# Reading a nanobody interface, one substitution at a time

The target is a YCII-related domain-containing protein from *Paraburkholderia*; the sequence used here may be one domain of it.

Target sequence: MNLSDSARLLLRQMLQKPLYVVVRVPNDMSRFDELIEDHLKWAIAAEGRGELFASGPFFDERGEPGTSGGMSILRATSIEEVQTILSDDPFIQEKVYTASIRKWLLMEGGITVNLRFADRSYTLE

The binder is a nanobody, a single antibody domain that reaches its target mainly through three loops, CDR1 to CDR3. Both chains are numbered sequentially from their first residue.

Starting binder sequence: EVQLVESGGGLVQAGGSLRLSCVASGITFGSSRMAWYRQPPGNERDWVATINRGSTRYADSVKGRFTVSRDNAKNTLYLQMNSLEPEDTATYYCWDDDNNIWGQGTLVTVSS

In silico complex, binder last:
Amino acid sequence: MNLSDSARLLLRQMLQKPLYVVVRVPNDMSRFDELIEDHLKWAIAAEGRGELFASGPFFDERGEPGTSGGMSILRATSIEEVQTILSDDPFIQEKVYTASIRKWLLMEGGITVNLRFADRSYTLE
Amino acid sequence: EVQLVESGGGLVQAGGSLRLSCVASGITFGSSRMAWYRQPPGNERDWVATINRGSTRYADSVKGRFTVSRDNAKNTLYLQMNSLEPEDTATYYCWDDDNNIWGQGTLVTVSS
């Protein structure tokens, strides 16, 4: 790929954080209700280990979240490490979902944090 | 200028132990996500272990036998390898994932 000098400068100034995108694809939803709580516990533990950058479900055709798969963005060093992290997820273990994994370079975007001292609260935008 | 240098490789009998070291020069590790990889002769580099701020993950093939650790005061990443098997024969590399830096590698040969 041949980039102009100005394009190279723009890219060099960006974050350039490598991450892994995991798309959960519906497979056998029969045990979804049984396993959802344990899946959420897995997600919270992965967040606590620093492995989960962001995660959430897709909406279905009716505009309801939760049963049409989802996406997790993981901090990992290889596809094999991603697979090891996912091997603890009950939805993957019991084949409720299958996983599609792609390496992803986070370049641009942002969040804003607003902090209030009066009630020790925050908001994110 | 910034380098990772592995050491501690060598020839060891099956069932033996070996400790690899990876020392950074020109930079301090801090809390970088660090990993060990290995490249068996004639094969691709395979992930071995990751350490991220004290949380660790291991490839299934080494879990329970290898331990990754870090000493930030010495700017050094370690891989303790126990119960070595001939299949562990490889060149071992350290990797700084946050800075995209490979070490030069250290050869481990496990004889049967």

Nobody has measured binding here: the structures and the outcomes both come from computation, and whether any of these designs binds is unknown.

The starting nanobody is modelled against a strongly charged patch of the target. Target residues R49 and R75 supply positive charge, while E51, E80, E81 and D88 supply negative charge. Between them lie smaller or less charged residues such as T77, S78, T84 and I85. On the binder, R57 in CDR2 forms salt bridges with target E51 and D88, and T50 hydrogen-bonds to target T77 and E81. The framework residues Y37 and W47 also hydrogen-bond to T77, Y37 through the target's backbone.

Each round tests one or two substitutions on the best design so far, called the template. A substitution is carried forward only if the prediction improves.

## Round 1: T50R + R57I

Two CDR2 positions change together, and the pair is predicted to destabilize the complex severely. The template stays as it was. T50 had hydrogen bonds to target T77 and E81, and R57 had salt bridges with E51 and D88. The model cannot place either new side chain reliably. Isoleucine has no charge to offer those acids, which may be part of the problem, but the pair cannot show how much each change contributes.

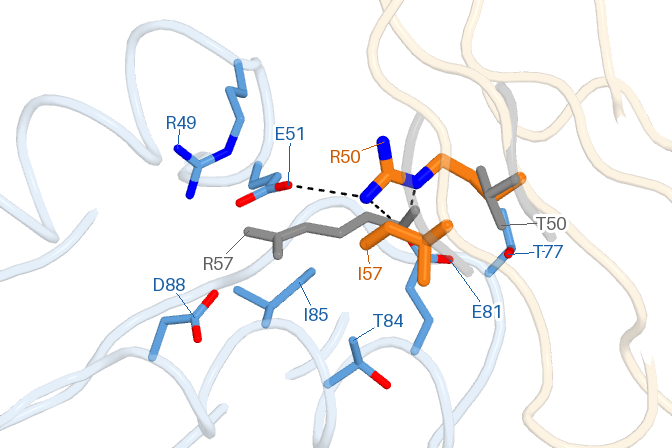
Close-up of T50R + R57I, with the old side chains in gray, the new ones in orange and target residues, including T77, E81, E51 and D88, in blue. Each close-up shows one of several predicted models, with close polar atoms joined by dashes; a bond that most other predictions lack is treated as absent in the text.

## Round 2: T56N

Still in CDR2, T56 becomes asparagine. The variant underperforms the template in silico, so threonine stays. In the template, the backbone of T56, not its side chain, hydrogen-bonds to target R49. With N56, the model offers no dependable position for the residue. Both side chains are small and polar, and the contacts do not explain the loss.

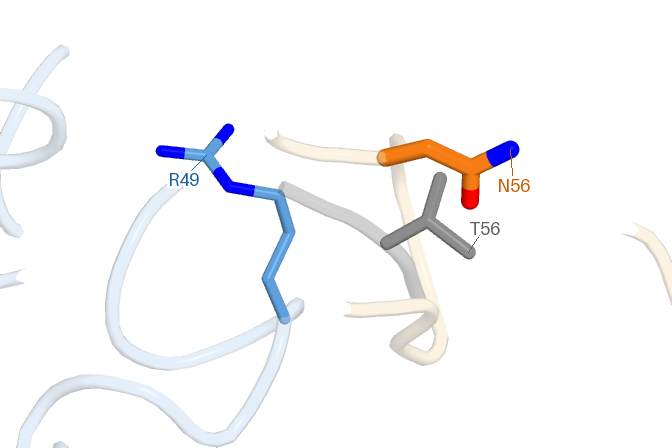
Close-up of T56N beside target residue R49.

## Round 3: R57Y

Here R57 changes alone, to tyrosine. By the model, this variant is far less likely to bind, and the template keeps its arginine. R57 sits between target acids E51 and D88, rests against I85, and tolerates the nearby positive charge of R49. Tyrosine brings bulk and an aromatic ring but no positive charge, a plausible reason for the drop. Its predicted placement is too uncertain to say more.

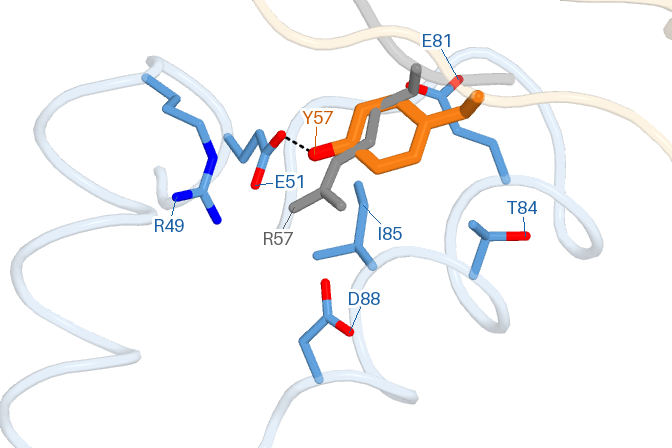
Close-up of R57Y, with target residues R49, E51, I85 and D88 among those drawn.

## Round 4: G54Y + S55A

Two neighbors at the tip of CDR2 change at once. The modelled interface improves, and both substitutions join the template. G54 had no steady contact with the target, and S55 made only slight contact with R49. Now Y54 lies against target R49 and G50, while A55 also rests on R49. Tyrosine's larger surface probably helps here, though the round does not separate its effect from alanine's.

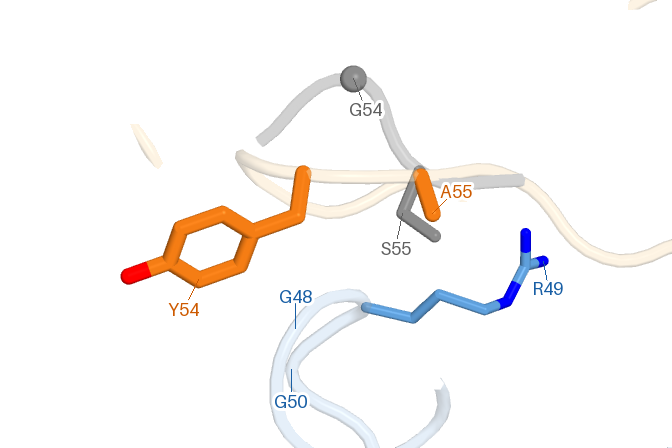
Close-up of G54Y + S55A near target residues G48, R49 and G50, with the old binder laid onto the new pose.

## Round 5: A55R

The new alanine at 55 is replaced by arginine. The modelled interaction gets much weaker, so A55 remains. Alanine was resting on target R49; the arginine has no trustworthy placement. Putting a positive charge beside R49 could be unfavorable, but acidic E51 is also close by, so charge alone does not settle the matter.

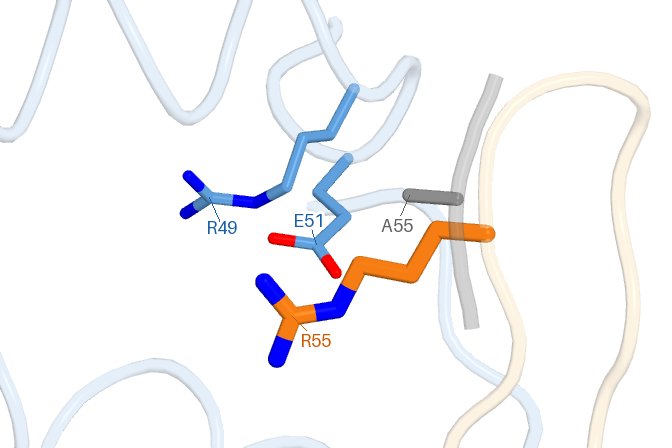
Close-up of A55R, with target residues R49 and E51.

## Round 6: R33Y

Attention moves to CDR1, where R33 becomes tyrosine. The substitution is predicted to destabilize the complex, and R33 is retained. R33 touches target R75 and T77, although R75 carries the same positive charge. Y33 removes that clash of charges, stays against R75 and hydrogen-bonds to the backbone of G50, but loses its contact with T77. The listed contacts do not clearly account for the poorer result.

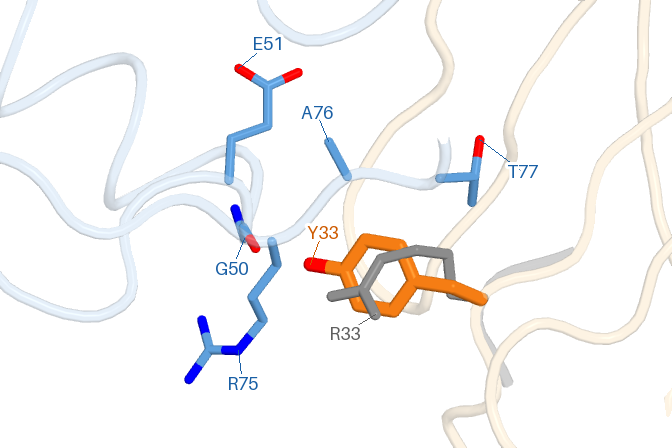
Close-up of R33Y, with target residues G50, R75 and T77 among those drawn.

## Round 7: Y58H

Y58, near the end of CDR2, is exchanged for histidine. The prediction is essentially unchanged, and the template keeps tyrosine. Before and after, residue 58 has only a marginal contact with target T84. With so little interaction at stake, a neutral result is unsurprising.

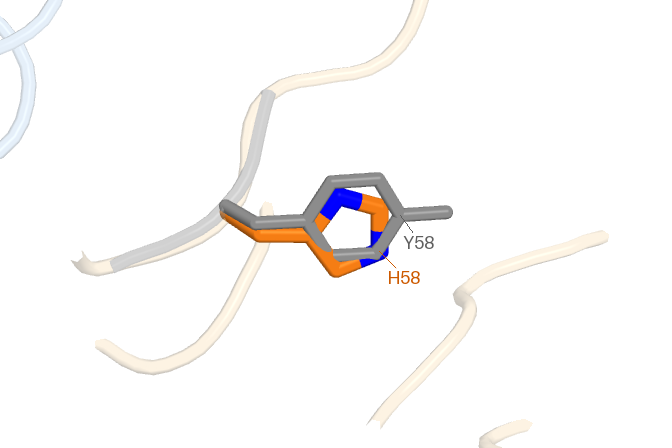
Close-up of Y58H, where no target residue is close enough to be drawn.

## Round 8: T50I + Y58F

T50 and Y58 change together. In silico the double variant underperforms by a wide margin, and neither substitution is kept. T50 hydrogen-bonds to target T77 and E81, which isoleucine's side chain cannot do; that may explain some of the loss. Y58 had little contact to lose. Even so, neither new residue is placed with confidence, and the changes were not tested separately.

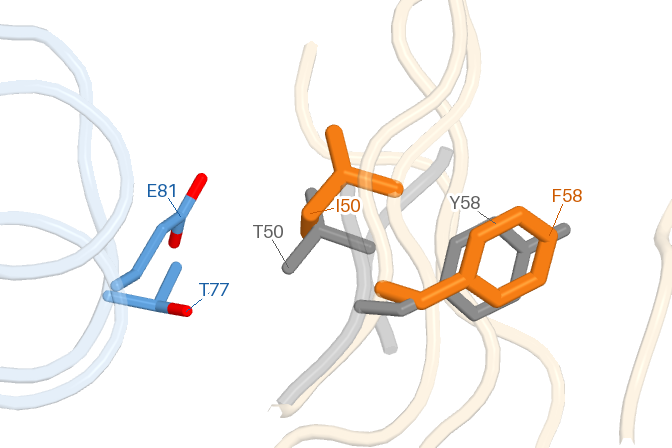
Close-up of T50I + Y58F, with target residues T77 and E81.

## Round 9: A55Q

Position 55 now receives glutamine, a longer polar side chain without a charge. The complex is predicted to be strongly destabilized, and A55 stays in the template. Alanine's contact with target R49 is replaced by an unreliable placement. Since glutamine is neutral, charge repulsion with R49 cannot be the reason here; the contacts leave the cause open.

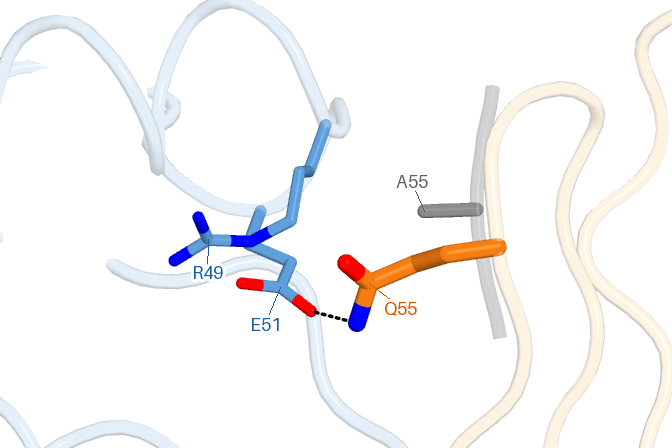
Close-up of A55Q, with target residues R49 and E51.

## Round 10: R33I

In CDR1, R33 becomes isoleucine. By the model, this variant is about as likely to bind as the template, which remains unchanged. I33 still rests on target R75 but gives up the contact with T77. It also removes the like charge facing R75, so a small relief may offset a small loss.

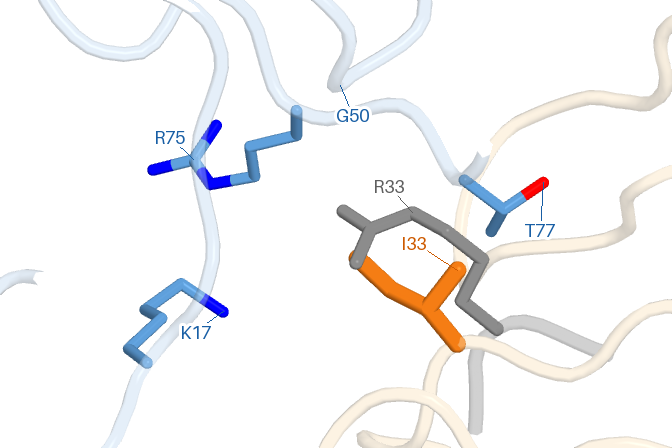
Close-up of R33I, with target residues K17, G50, R75 and T77.

## Round 11: R57K

R57 is swapped for lysine, which keeps the positive charge. The modelled interface nevertheless deteriorates sharply, and arginine stays. R57 pairs with target E51 and D88 and also lies against E51 and I85. Lysine's own position is not resolved with confidence. Positive charge alone is evidently not enough for the model; arginine's larger, flatter charged group may matter too.

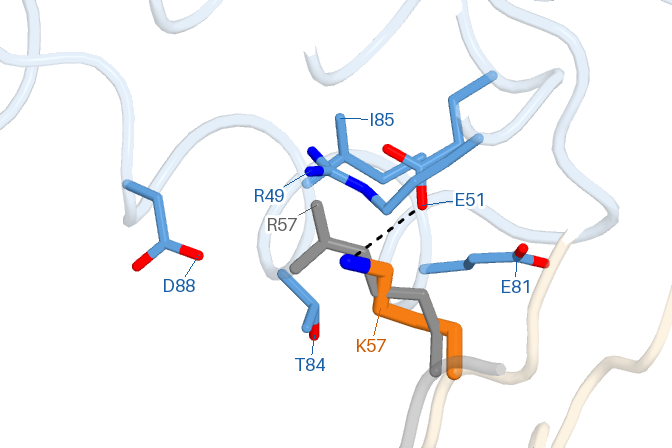
Close-up of R57K, with target residues E51, I85 and D88 among those drawn.

## Round 12: R33W + N100E

One substitution falls in CDR1, the other in CDR3. Together they outperform the template in silico, and both are carried forward. W33 rests on target G50 and R75, replacing an arginine that faced R75 with like charge. E100 makes only a faint contact with P18, where N100 had nothing steady. Elsewhere, binder D97 gains a salt bridge with R75, and R57 gains contacts with R49 and E81. Tryptophan's broad aromatic surface may help, but the pair leaves the credit undivided.

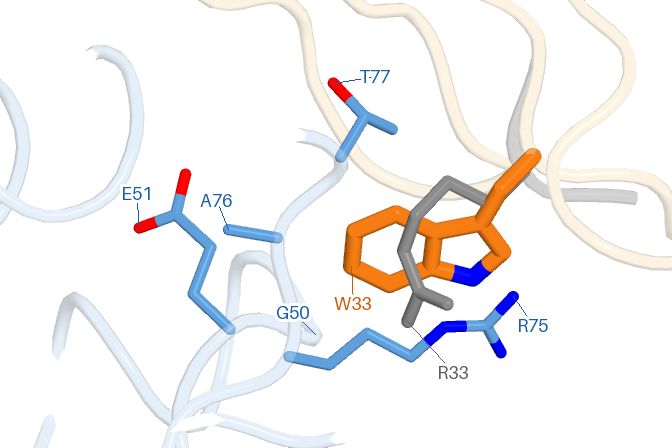
Close-up of R33W, with target residues G50, E51, R75 and T77 among those drawn.

## Round 13: A55R

Arginine is placed at 55 again, now in a template carrying W33 and E100. This time it is predicted to stabilize the complex, and R55 enters the template. It forms salt bridges with target E51 and E81 while touching R49. R57 also gains a hydrogen bond to the backbone of T84, though some contacts with R49 and E51 disappear, including the T56 backbone bond. The new acid pairings plausibly outweigh those losses. Why the earlier template did not accommodate R55 is not clear from the contacts.

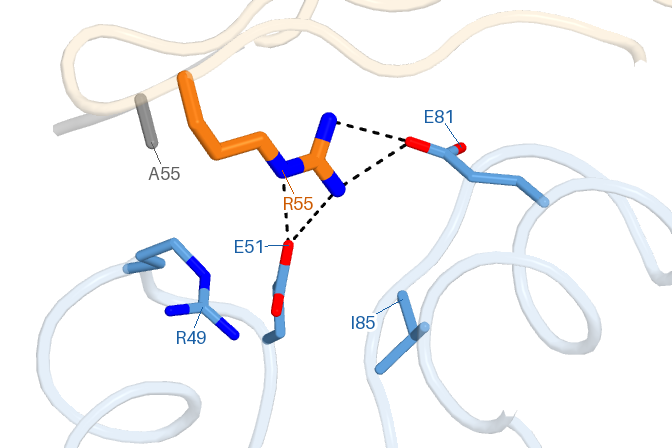
Close-up of A55R, with target residues R49, E51, E81 and I85.

## Round 14: N52L + E100D

N52 in CDR2 and E100 in CDR3 change together. The pair is far less likely to bind, by the model, and the template keeps both original residues. N52's side chain hydrogen-bonds to the backbone of target R49, an interaction leucine cannot replace. E100 only grazes Q16 and P18, and aspartate preserves its charge. Losing the asparagine is therefore a reasonable suspect, but not an isolated cause.

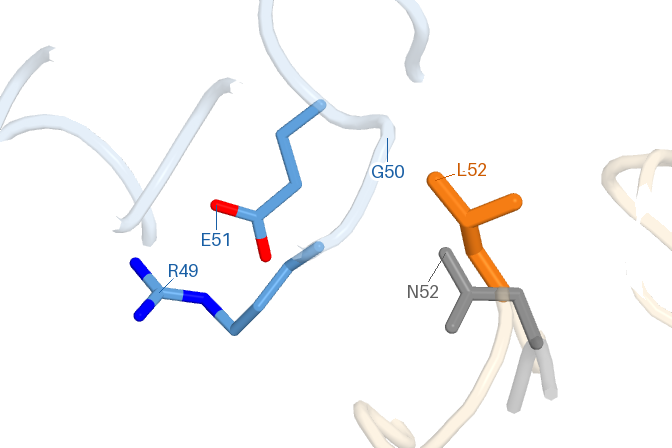
Close-up of N52L, with target residues R49, G50 and E51.

## Round 15: A35L + T50I

A35 in CDR1 and T50 in CDR2 both become larger and greasier. The modelled interaction gets much weaker, and neither change is adopted. A35 rests on target T77, while T50 hydrogen-bonds to T77 and E81. Leucine's extra bulk and isoleucine's lack of a polar group could each hurt, but the model places neither securely and the round cannot separate them.

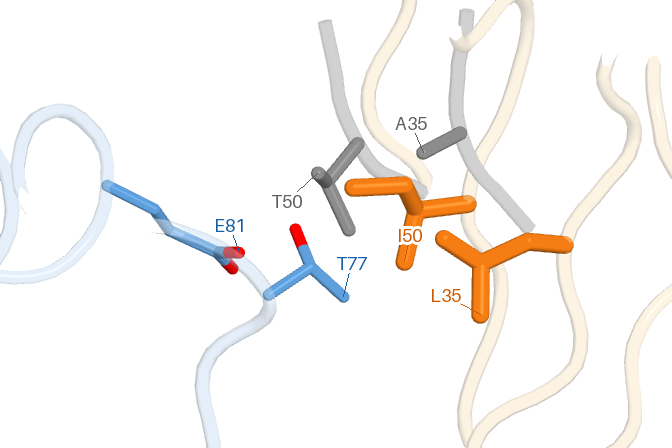
Close-up of A35L + T50I, with target residues T77 and E81.

## Round 16: R57D

At position 57, arginine gives way to aspartate, reversing the charge. The complex is predicted to be heavily destabilized, and R57 stays. The arginine pairs with target E51 and D88, touches E81, T84 and I85, and hydrogen-bonds to the backbone of T84. A negative side chain among those acids would be expected to repel them, consistent with the loss.

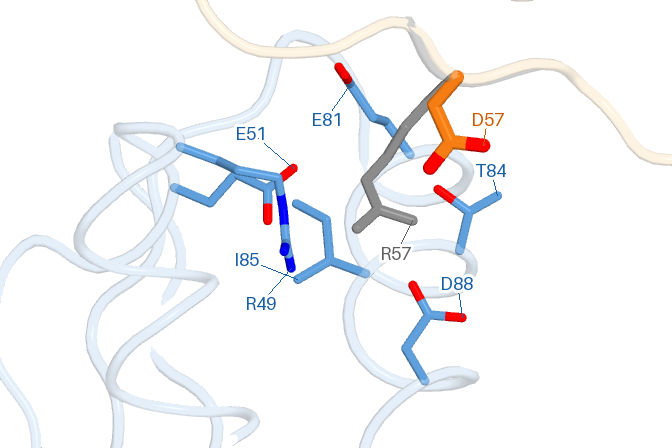
Close-up of R57D near target residues E51, E81 and D88, with the variant laid onto the earlier design's pose.

## Round 17: A59K

A59, at the far end of CDR2, becomes lysine. The variant outperforms the template in silico, and K59 is carried forward. Alanine had no steady contact with the target; lysine forms a salt bridge with E80. The binder's own D46 now sits near E80 with the same negative charge, a possible drawback, but the added opposite-charge pair plausibly matters more.

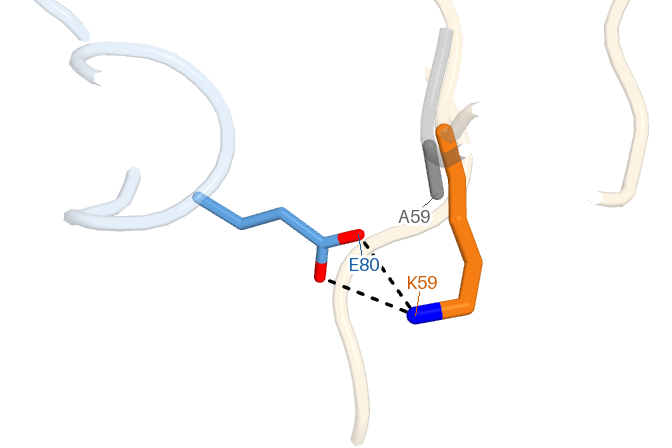
Close-up of A59K, with target residue E80.

## The design that emerges

The template after round 17 is the best design overall, and it is predicted to be far better than the start. It carries R33W, G54Y, S55R, A59K and N100E.

Final binder sequence: EVQLVESGGGLVQAGGSLRLSCVASGITFGSSWMAWYRQPPGNERDWVATINRYRTRYKDSVKGRFTVSRDNAKNTLYLQMNSLEPEDTATYYCWDDDNEIWGQGTLVTVSS

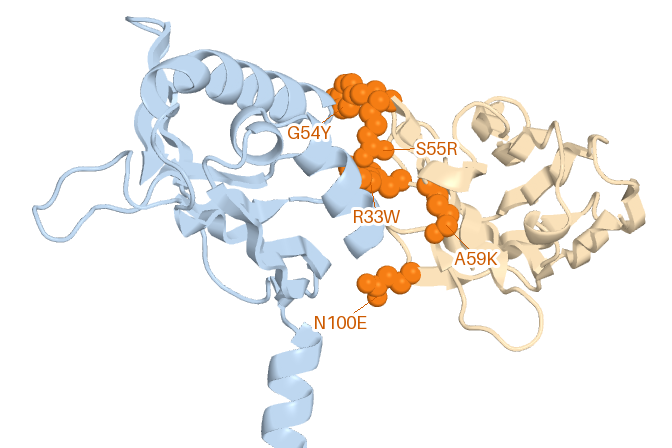
The whole final complex, with the target in pale blue, the binder in pale orange and the side chains that differ from the start as orange spheres.

## What this target wants from a binder

The predictions favor positive charge aimed at the target's acids. Position 57 is the clearest case: arginine pairs with E51 and D88, and tyrosine, lysine and aspartate each fared far worse alone. Position 59 favors lysine, which reaches E80. Position 55 favors arginine beside E51 and E81, but only in the later template, so its value depends on context.

Near target R75, the predictions favor a broad aromatic residue at 33, with acids at D97 and D98 forming salt bridges. Tryptophan was tested only alongside N100E, however, and tyrosine at 33 did worse than arginine, so aromaticity alone is no guarantee. Tyrosine at 54 appears useful against R49 and G50, though it arrived with a change at 55.

Around T77, the sensible course is to keep small A35, polar T50, and the framework pair Y37 and W47. Keeping N52 preserves a hydrogen bond to the backbone of R49. The evidence on 35, 50 and 52 comes only from paired substitutions, so it is suggestive. T56 is best left alone, since asparagine did worse there, while position 58 tolerates histidine.

What to avoid is removing or reversing the charge at 57, or putting greasy side chains where polar ones now hydrogen-bond. A substitution that fails in one template may also deserve another trial once its surroundings change.